The target is a bacterial protein with a DeoR-type helix-turn-helix domain, a fold best known for binding DNA. The binder is a nanobody, a single antibody domain that reaches its target mainly through three variable loops, the CDRs. Structures and binding effects alike were computed here, not measured, and would need experiments to confirm them.

Target sequence: MDMTVWLEYFVEGLTAQLAEVRERGEQAIRRDMLVKEHMLSDRQARALAHILEHGSLTIKDFEGLCPDVNRRSLQRDLKTMVDLGLIVTEGETHQLCYRLAEGN

Starting design: QVQLVESGGGLVRPGGSLRLSCAASGSIVSDLAMGWYRQAPGKQRELVARILSSGRTQYADSVKGRFTISRDNAKNAVYLQMNSLKPEDTAVYYCNAVRAGRIRLDYWGQGTQVTVSS

Structure prediction before any mutation:
């Protein structure tokens, strides 16, 4: 293998890894700022982290994040986050999901 | 569209009390998350108290037990009762309203000065 081609592969790989680390760091900072600003509970912070990483959250996703908590309590957690203007509902009854509200 | 007017600030001695008022127009306060923020010189604006549309309240740790937020739907106003005031409570206090939705909208008053000094 030509030394030049190997170096190009190495630089490309390192660049991609550095970009991923920076993105994860920026996302963690954004999450922490929103958690502090809105005085979110530990469960609500988990929900926010999921939304920031995956784009959306369903109640089934939230139950998976907090398996020892009943659905009614988790729904109340999400309603508080909606009322705070942090997240919004999208979709209909069986396809309902939560996304970050624009402006956050 | 939503307009907020604060009142009730002033000069008070340590241990004293003040009641801040925030009159709203352009929306009913029970549809909004309403709150009070404060900003001291050289510091970032910080949340003091919030009342959600449901009526649930939240307080910063530094004011718990001393400050009480309340809502009067008939007057379309929100209040902050501040008791046992300390010099570190000195700041400009701002009323804030949040309209939840796909696009979060924040509305701010112009602020009212609270000074706690001997």

Residues are numbered sequentially along each chain. In the starting design, CDR2 lay over one side of the site: the binder's Arg50 hydrogen-bonded to the backbone of the target's Glu37 and rested against its Leu84, which Leu52 also touched, while Arg56 hydrogen-bonded to the target's Thr80. Leu47, in the framework, sat against the target's Met39. CDR3 covered the other side. Arg102 formed a salt bridge with the target's Glu102, Ile103 lay against that same glutamate, and Arg104 reached the backbone of Leu84 and the surface of Gly85. The backbones of Arg102 and Arg104 also hydrogen-bonded to the backbone of Glu102.

Each step below changed the best design so far. Try to guess each result before reading on.

## Step 1: S53I, Q58F and R102D

Two mutations fell in CDR2, where Ser53 lightly touched the target's Asp83 and Gln58 brushed His38, Met39 and Leu84. The third replaced Arg102, the CDR3 residue in the salt bridge with the target's Glu102.

Following S53I, Q58F and R102D, the complex with the target was predicted to be less stable, so the best design so far stayed as it was. The new side chains could not be placed reliably. R102D probably contributed, since it set a negative charge near a negative glutamate, but the three mutations were not separated.

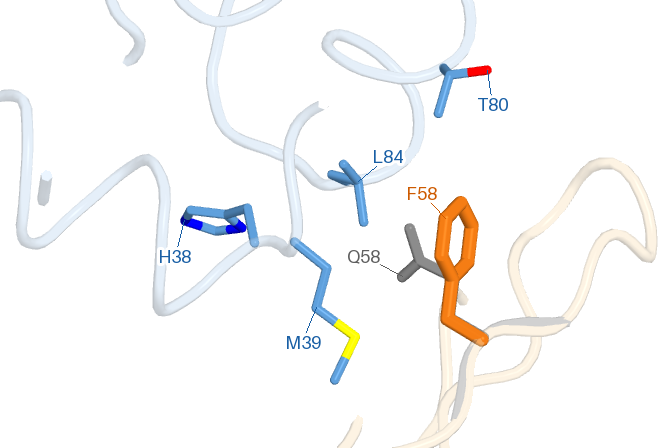
Close-up of Q58F laid onto the earlier design's pose, with the old side chain in gray, the new one in orange and the target's His38, Met39, Thr80 and Leu84 in blue. Here and below, any dashes link polar atoms that lie close in one sampled model; some don't hold up in repeat predictions, and the text doesn't count them.

## Step 2: L52Q, Y59K and R104S

In CDR2, Leu52 rested against the target's Leu84 and Tyr59 made slight contact with Met39. In CDR3, Arg104 held the backbone of Leu84, lay against Gly85 and paired backbone to backbone with Glu102.

With L52Q, Y59K and R104S, the binder was predicted to bind the target less avidly, and none was kept. No dependable contacts emerged for the new residues. Serine is far shorter than arginine and uncharged, so R104S may have given up much of that side chain's reach; the other two mutations may share the blame.

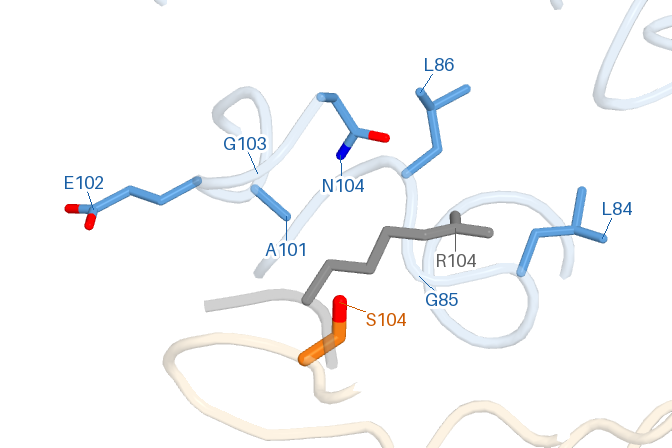
Close-up of R104S laid onto the earlier design's pose, with the target's Leu84, Gly85, Glu102 and Asn104 among the residues drawn.

## Step 3: I103F

This single CDR3 mutation replaced Ile103, which lay against the target's Glu102.

I103F, applied to this binder, was predicted to yield a looser binder of the target, and Ile103 stayed. The position of Phe103 was uncertain. A larger, aromatic and still nonpolar side chain was perhaps a poor partner for a charged glutamate.

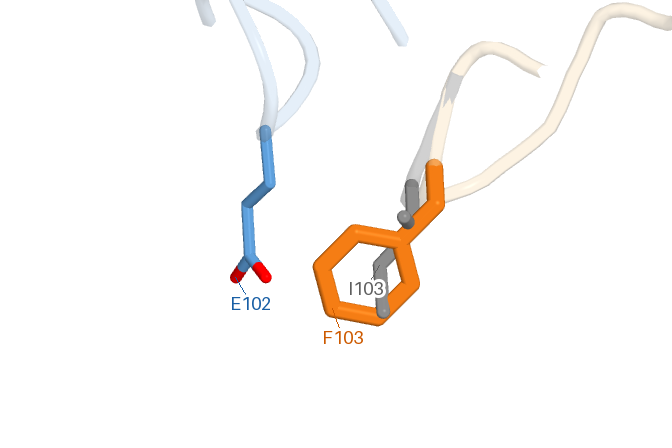
Close-up of I103F beside the target's Glu102.

## Step 4: L52F and S54Q

Both mutations were in CDR2. Leu52 rested against the target's Leu84, and Ser54 touched Asp83 only lightly.

Once L52F and S54Q were made, the binder was predicted to grip the target more loosely than the best design so far, which was left unchanged. Neither new side chain had a trustworthy placement. Phenylalanine is bulkier than leucine and may not have fitted the same space, though S54Q could equally have been at fault.

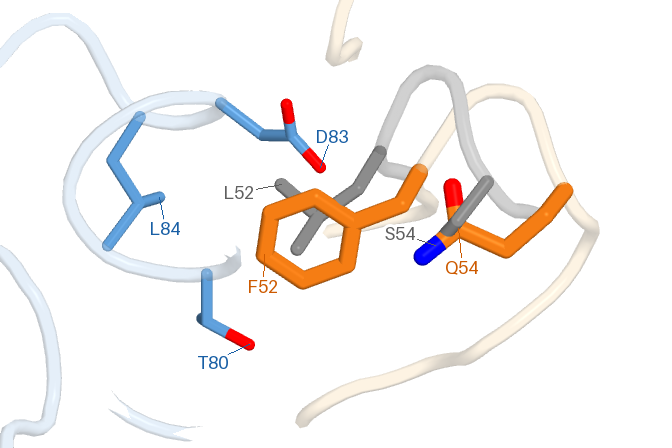
Close-up of L52F and S54Q near the target's Thr80, Asp83 and Leu84.

## Step 5: L52R, S53W and R56I

Three CDR2 residues changed together: Leu52, against the target's Leu84; Ser53, in faint contact with Asp83; and Arg56, hydrogen-bonded to Thr80.

A quick pass on L52R, S53W and R56I: the trio was predicted to hurt binding, and it was dropped. The new contacts could not be read with confidence. Isoleucine's side chain cannot form a hydrogen bond, so the link to Thr80 was probably lost, but that is only one of three possible causes.

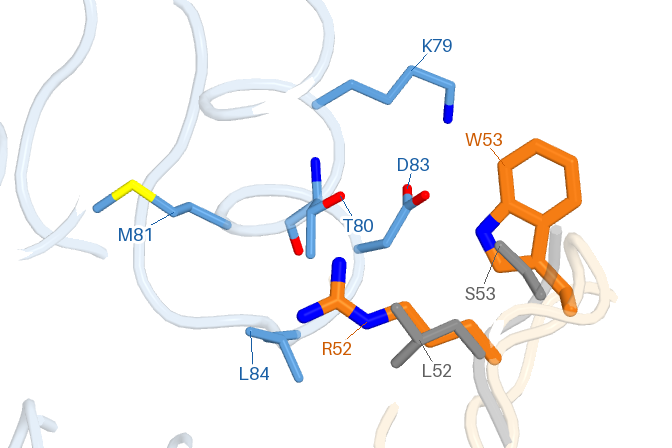
Close-up of L52R and S53W laid onto the earlier design's pose, with the target's Lys79, Thr80, Asp83 and Leu84 among the residues drawn.

## Step 6: R102Q and I103T

These neighboring CDR3 mutations both faced the target's Glu102. Arg102 held it through a salt bridge and a backbone pairing, and Ile103 lay against it.

Following R102Q and I103T, the complex with the target was predicted to be more stable, and both mutations were carried forward. Gln102 gave up the salt bridge but kept the backbone pairing and hydrogen-bonded to the target's Arg99. Thr103 still touched Glu102 and now hydrogen-bonded to it as well. A polar side chain probably suits that glutamate better than isoleucine, though the pair was not tested apart.

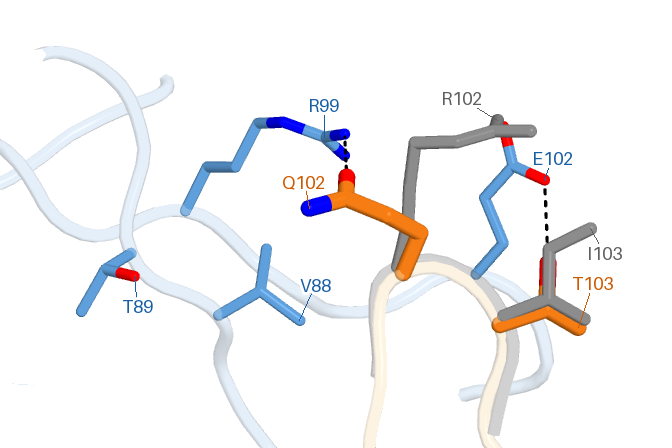
Close-up of R102Q and I103T near the target's Val88, Thr89, Arg99 and Glu102.

## Step 7: Y59H

Tyr59, in CDR2, made only slight contact with the target's Met39.

With Y59H, the binder was predicted to bind the target just as before, and the mutation was not carried forward. His59 touched Met39 as lightly as tyrosine had. With so little contact at stake, the choice of side chain probably mattered little.

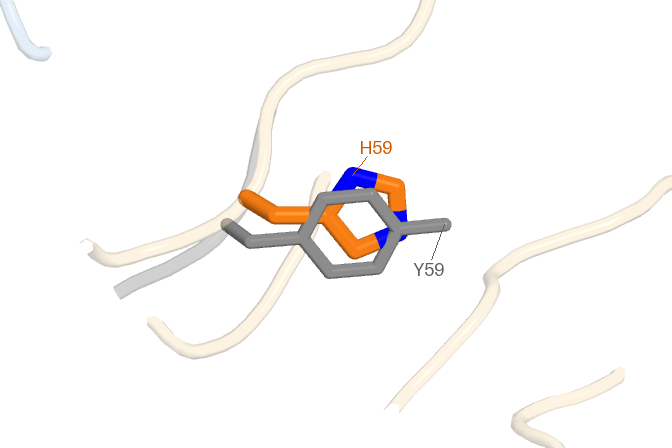
Close-up of Y59H, where no target residue is close enough to be drawn.

## Step 8: R104K

In the best design so far, Arg104 hydrogen-bonded to the target's His38 and to the backbone of Leu84, while its own backbone paired with Glu102.

R104K, applied to this binder, was predicted to yield a looser binder of the target, so Arg104 stayed. Lys104 had no settled position. Lysine keeps the positive charge but has fewer groups for hydrogen bonding, which may have cost contacts in this setting.

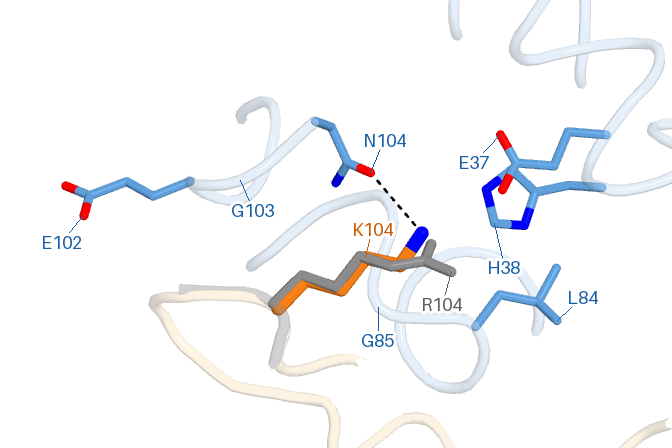
Close-up of R104K near the target's Glu37, His38, Leu84, Glu102 and Asn104, among others.

## Step 9: R50Q and S53Y

Both mutations were in CDR2. Arg50 hydrogen-bonded to the backbone of the target's Glu37 and rested against Leu84; Ser53 lightly touched Asp83.

Once R50Q and S53Y were made, the binder was predicted to grip the target far more loosely than the best design so far, which stood. The new contacts remained unresolved. Glutamine is shorter than arginine and uncharged, so it may not have replaced Arg50's contacts, but S53Y was not ruled out.

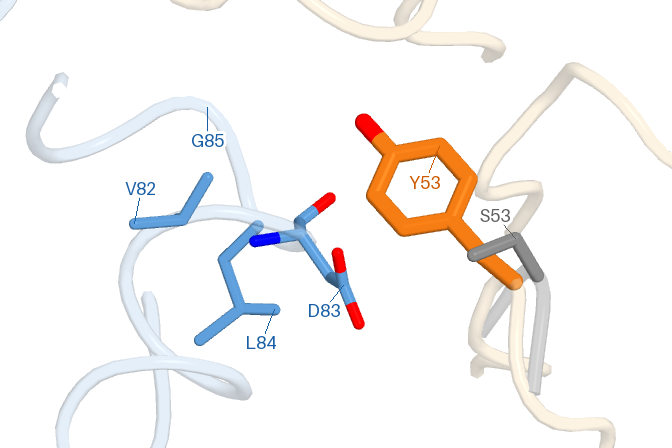
Close-up of S53Y laid onto the earlier design's pose, with the target's Val82, Asp83, Leu84 and Gly85.

## Step 10: A100V and T103E

In CDR3, Ala100 lightly touched the target's Val82, Asp83 and Gly85, while Thr103 hydrogen-bonded to Glu102 and lay against it.

A quick pass on A100V and T103E: the pair was predicted to hurt binding badly, and neither was kept. Where the new side chains would sit was unclear. T103E probably placed two negative charges close together, though A100V may also have contributed.

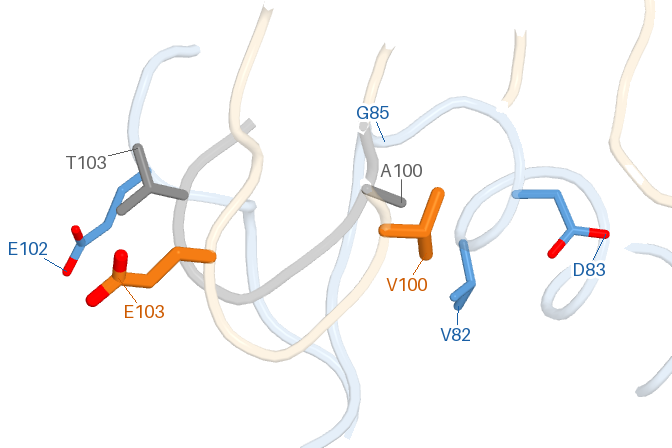
Close-up of A100V and T103E near the target's Val82, Asp83, Gly85 and Glu102.

## Step 11: G101M

Gly101, in CDR3, made slight contact with the target's Val88 and Ala101.

Following G101M, the complex with the target was predicted to be far less stable, and the glycine was retained. No firm position was found for Met101. Glycine has no side chain and methionine has a long one, so crowding is a plausible cause.

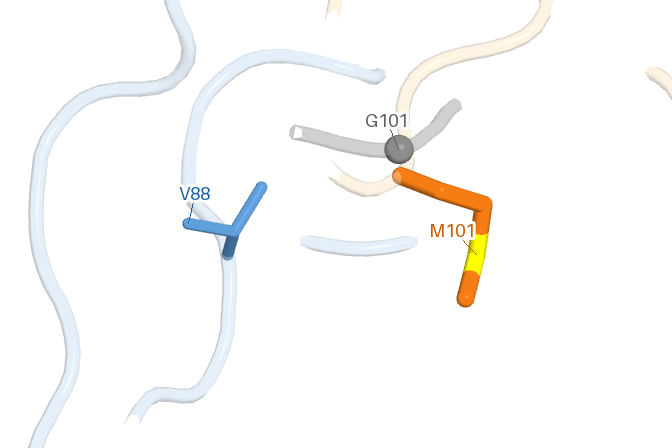
Close-up of G101M laid onto the earlier design's pose, beside the target's Val88.

## Step 12: R56K, Q102M and R104H

Arg56 hydrogen-bonded to the target's Thr80. Gln102 hydrogen-bonded to Arg99 and paired with Glu102 through its backbone. Arg104 reached His38 and the backbone of Leu84, and likewise paired with Glu102.

With R56K, Q102M and R104H, the binder was predicted to bind the target far less avidly, and all three were discarded. The prediction left their contacts open. Methionine could not be expected to replace glutamine's hydrogen bond to Arg99, but the loss cannot be assigned to any one mutation.

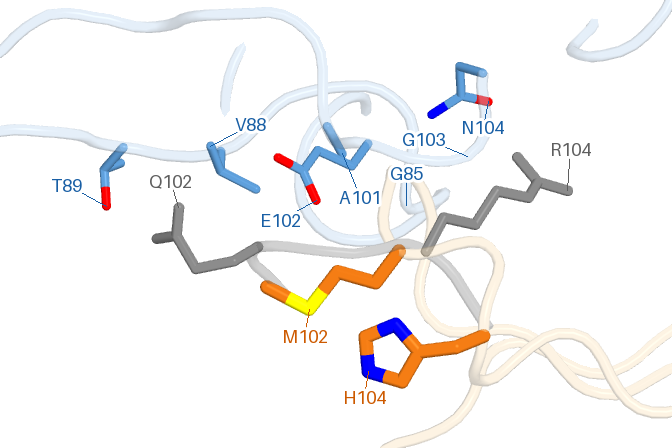
Close-up of Q102M and R104H laid onto the earlier design's pose, with the target's Gly85, Val88, Glu102 and Asn104 among the residues drawn.

## Step 13: R56E

This mutation reversed the charge of Arg56, the CDR2 residue hydrogen-bonded to the target's Thr80.

R56E, applied to this binder, was predicted to yield a far tighter binder of the target, and it was carried forward. Glu56 still hydrogen-bonded to Thr80, so the contact at this position does not explain the gain. Changes elsewhere may: the binder's Gln102 now rested against the target's Val88, and Arg104 hydrogen-bonded to Asn104.

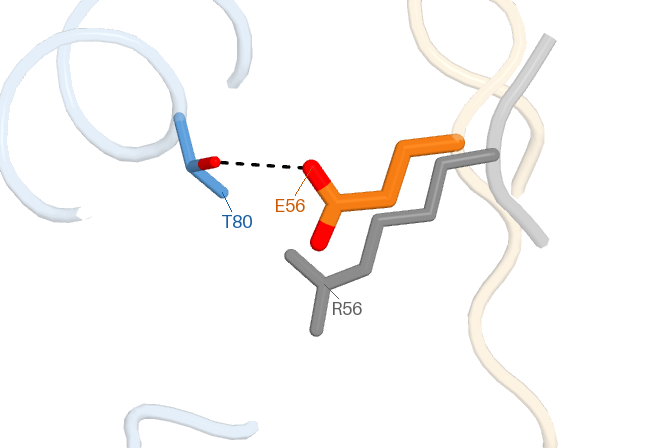
Close-up of R56E beside the target's Thr80.

## Step 14: R99E, R104K and D106R

All three mutations were in CDR3. The binder's Arg99 and Asp106 had no steady contact with the target. Arg104 hydrogen-bonded to the target's His38 and Asn104 and paired with Glu102 through its backbone.

Once R99E, R104K and D106R were made, the binder was predicted to grip the target far more loosely than the best design so far, which remained in place. The new arrangement could not be trusted in detail. The earlier contacts give no reason for a penalty at 99 or 106, and the three effects were not separated.

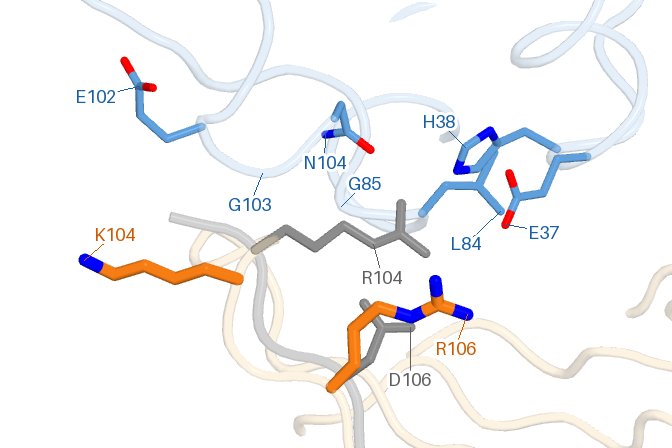
Close-up of R104K and D106R laid onto the earlier design's pose, with the target's Glu37, His38, Glu102 and Asn104 among the residues drawn.

## Step 15: L52Q, S54I and T103V

Leu52 now rested against both Asp83 and Leu84 of the target, Ser54 lightly touched Asp83, and Thr103 lay against Glu102.

A quick pass on L52Q, S54I and T103V: the set was predicted to hurt binding severely, and it was rejected. None of the three could be positioned with assurance. Valine lacks threonine's hydroxyl and so is less suited to a charged glutamate, which may be part of the cause.

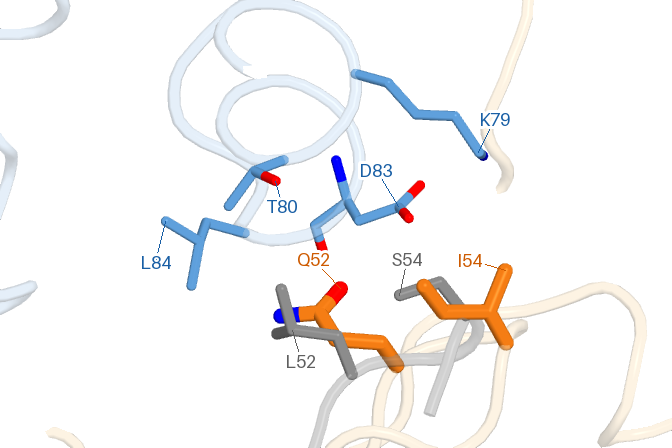
Close-up of L52Q and S54I near the target's Lys79, Thr80, Asp83 and Leu84.

## Step 16: R104K and D106R

Here Arg104, with its hydrogen bonds to the target's His38 and Asn104, changed together with Asp106, which had no steady contact. The binder's Arg99 was left alone.

Following R104K and D106R, the complex with the target was predicted to be far less stable, and neither was adopted. The new contacts were again uncertain. Since the drop appeared without R99E, that mutation was not needed to produce it; the contacts offer no clearer explanation.

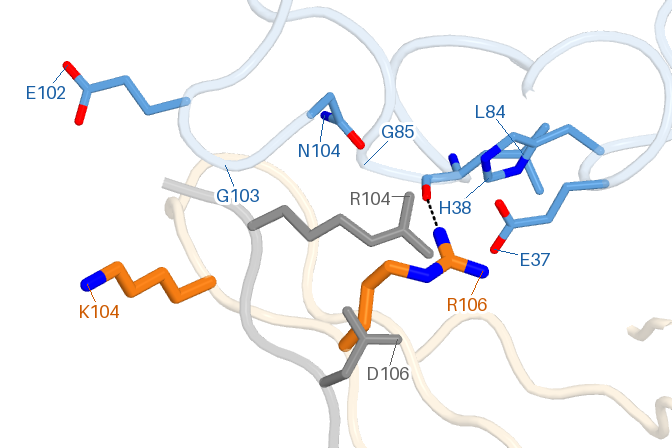
Close-up of R104K and D106R near the target's Glu37, His38, Glu102 and Asn104, among others.

## Step 17: D106R

Asp106 changed alone, from a negative to a positive side chain, at a CDR3 position with no steady target contact.

With D106R, the binder was predicted to bind the target far less avidly, so Asp106 stayed. Arg106 had no reliable placement, and the earlier contacts do not explain so large a loss.

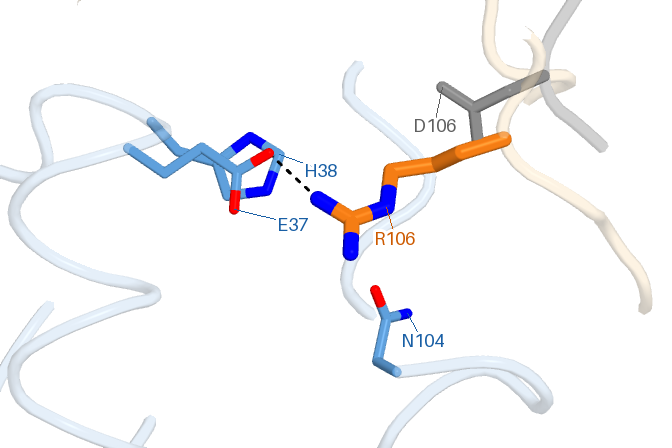
Close-up of D106R near the target's Glu37, His38 and Asn104.

## Step 18: Q102R, R104K and D106R

The pair from Step 16 returned with Q102R added. Gln102 rested against the target's Val88 and paired with Glu102 through its backbone; Arg104 and Asp106 were as before.

Q102R, R104K and D106R, applied to this binder, were predicted to yield a tighter binder of the target, and all three were carried forward. Arg102 kept only the backbone pairing. Lys104 held His38 and Asn104, lay against Gly85 and formed a salt bridge with Glu37, as did Arg106, which also hydrogen-bonded to the backbone of Gly103. Two positive side chains meeting a negative one probably helped. Q102R separated this result from Step 16, but its contacts do not show why.

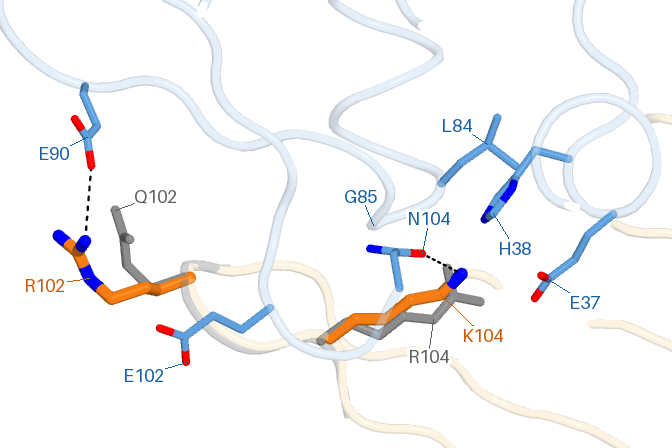
Close-up of Q102R and R104K near the target's Glu37, His38, Glu90, Glu102 and Asn104, among others.

## Step 19: R102E

Arg102, now paired with the target's Glu102 through its backbone alone, was changed to a negative residue.

Once R102E was made, the binder was predicted to grip the target far more loosely than the best design so far, and Arg102 was kept. Glu102 of the binder could not be placed securely. Its negative charge probably sat poorly near the target's own Glu102.

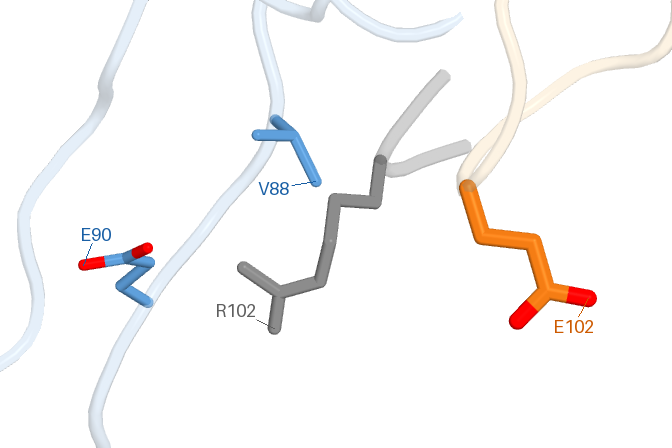
Close-up of R102E laid onto the earlier design's pose, with the target's Val88 and Glu90.

## The final design

The best design overall was the one from Step 18. It differed from the start by R56E, I103T, R104K and D106R, with position 102 back to arginine, and was predicted to bind far better than the starting design.

Final design: QVQLVESGGGLVRPGGSLRLSCAASGSIVSDLAMGWYRQAPGKQRELVARILSSGETQYADSVKGRFTISRDNAKNAVYLQMNSLKPEDTAVYYCNAVRAGRTKLRYWGQGTQVTVSS

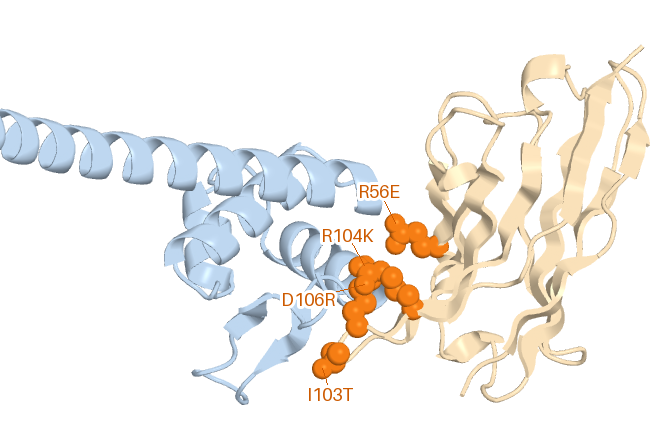
The whole final complex, with the target in pale blue, the binder in pale orange and the side chains that differ from the start as orange spheres.

## What this target wants from a binder

The predictions favor a CDR2 that combines a nonpolar contact with polar ones. Leu52 rested against the target's Asp83 and Leu84, and every set that replaced it, with glutamine, phenylalanine or arginine, lost ground, though never in isolation. Arg50 is worth keeping for its reach to Glu37 and Leu84, with the same caution. At 56, glutamate was strongly favored over arginine when tested alone, for reasons its own contact does not reveal. Position 59 accepted histidine without a predicted cost.

In CDR3, the predictions favor glycine at 101, where methionine alone was costly, and a small polar residue at 103. Threonine arrived there with another mutation, but phenylalanine failed alone, and glutamate and valine failed in company. Positions 102, 104 and 106 are best treated as a set: arginine, lysine and arginine worked together, whereas R104K alone, D106R alone and those two without Arg102 all did worse. Positive charge at 104 and 106 can meet the target's Glu37, but only in the right surroundings.

Above all, the predictions advise against negative side chains facing the target's Glu102. R102E failed alone, and R102D and T103E failed within sets. Contacts that look good one at a time may still depend on their neighbors.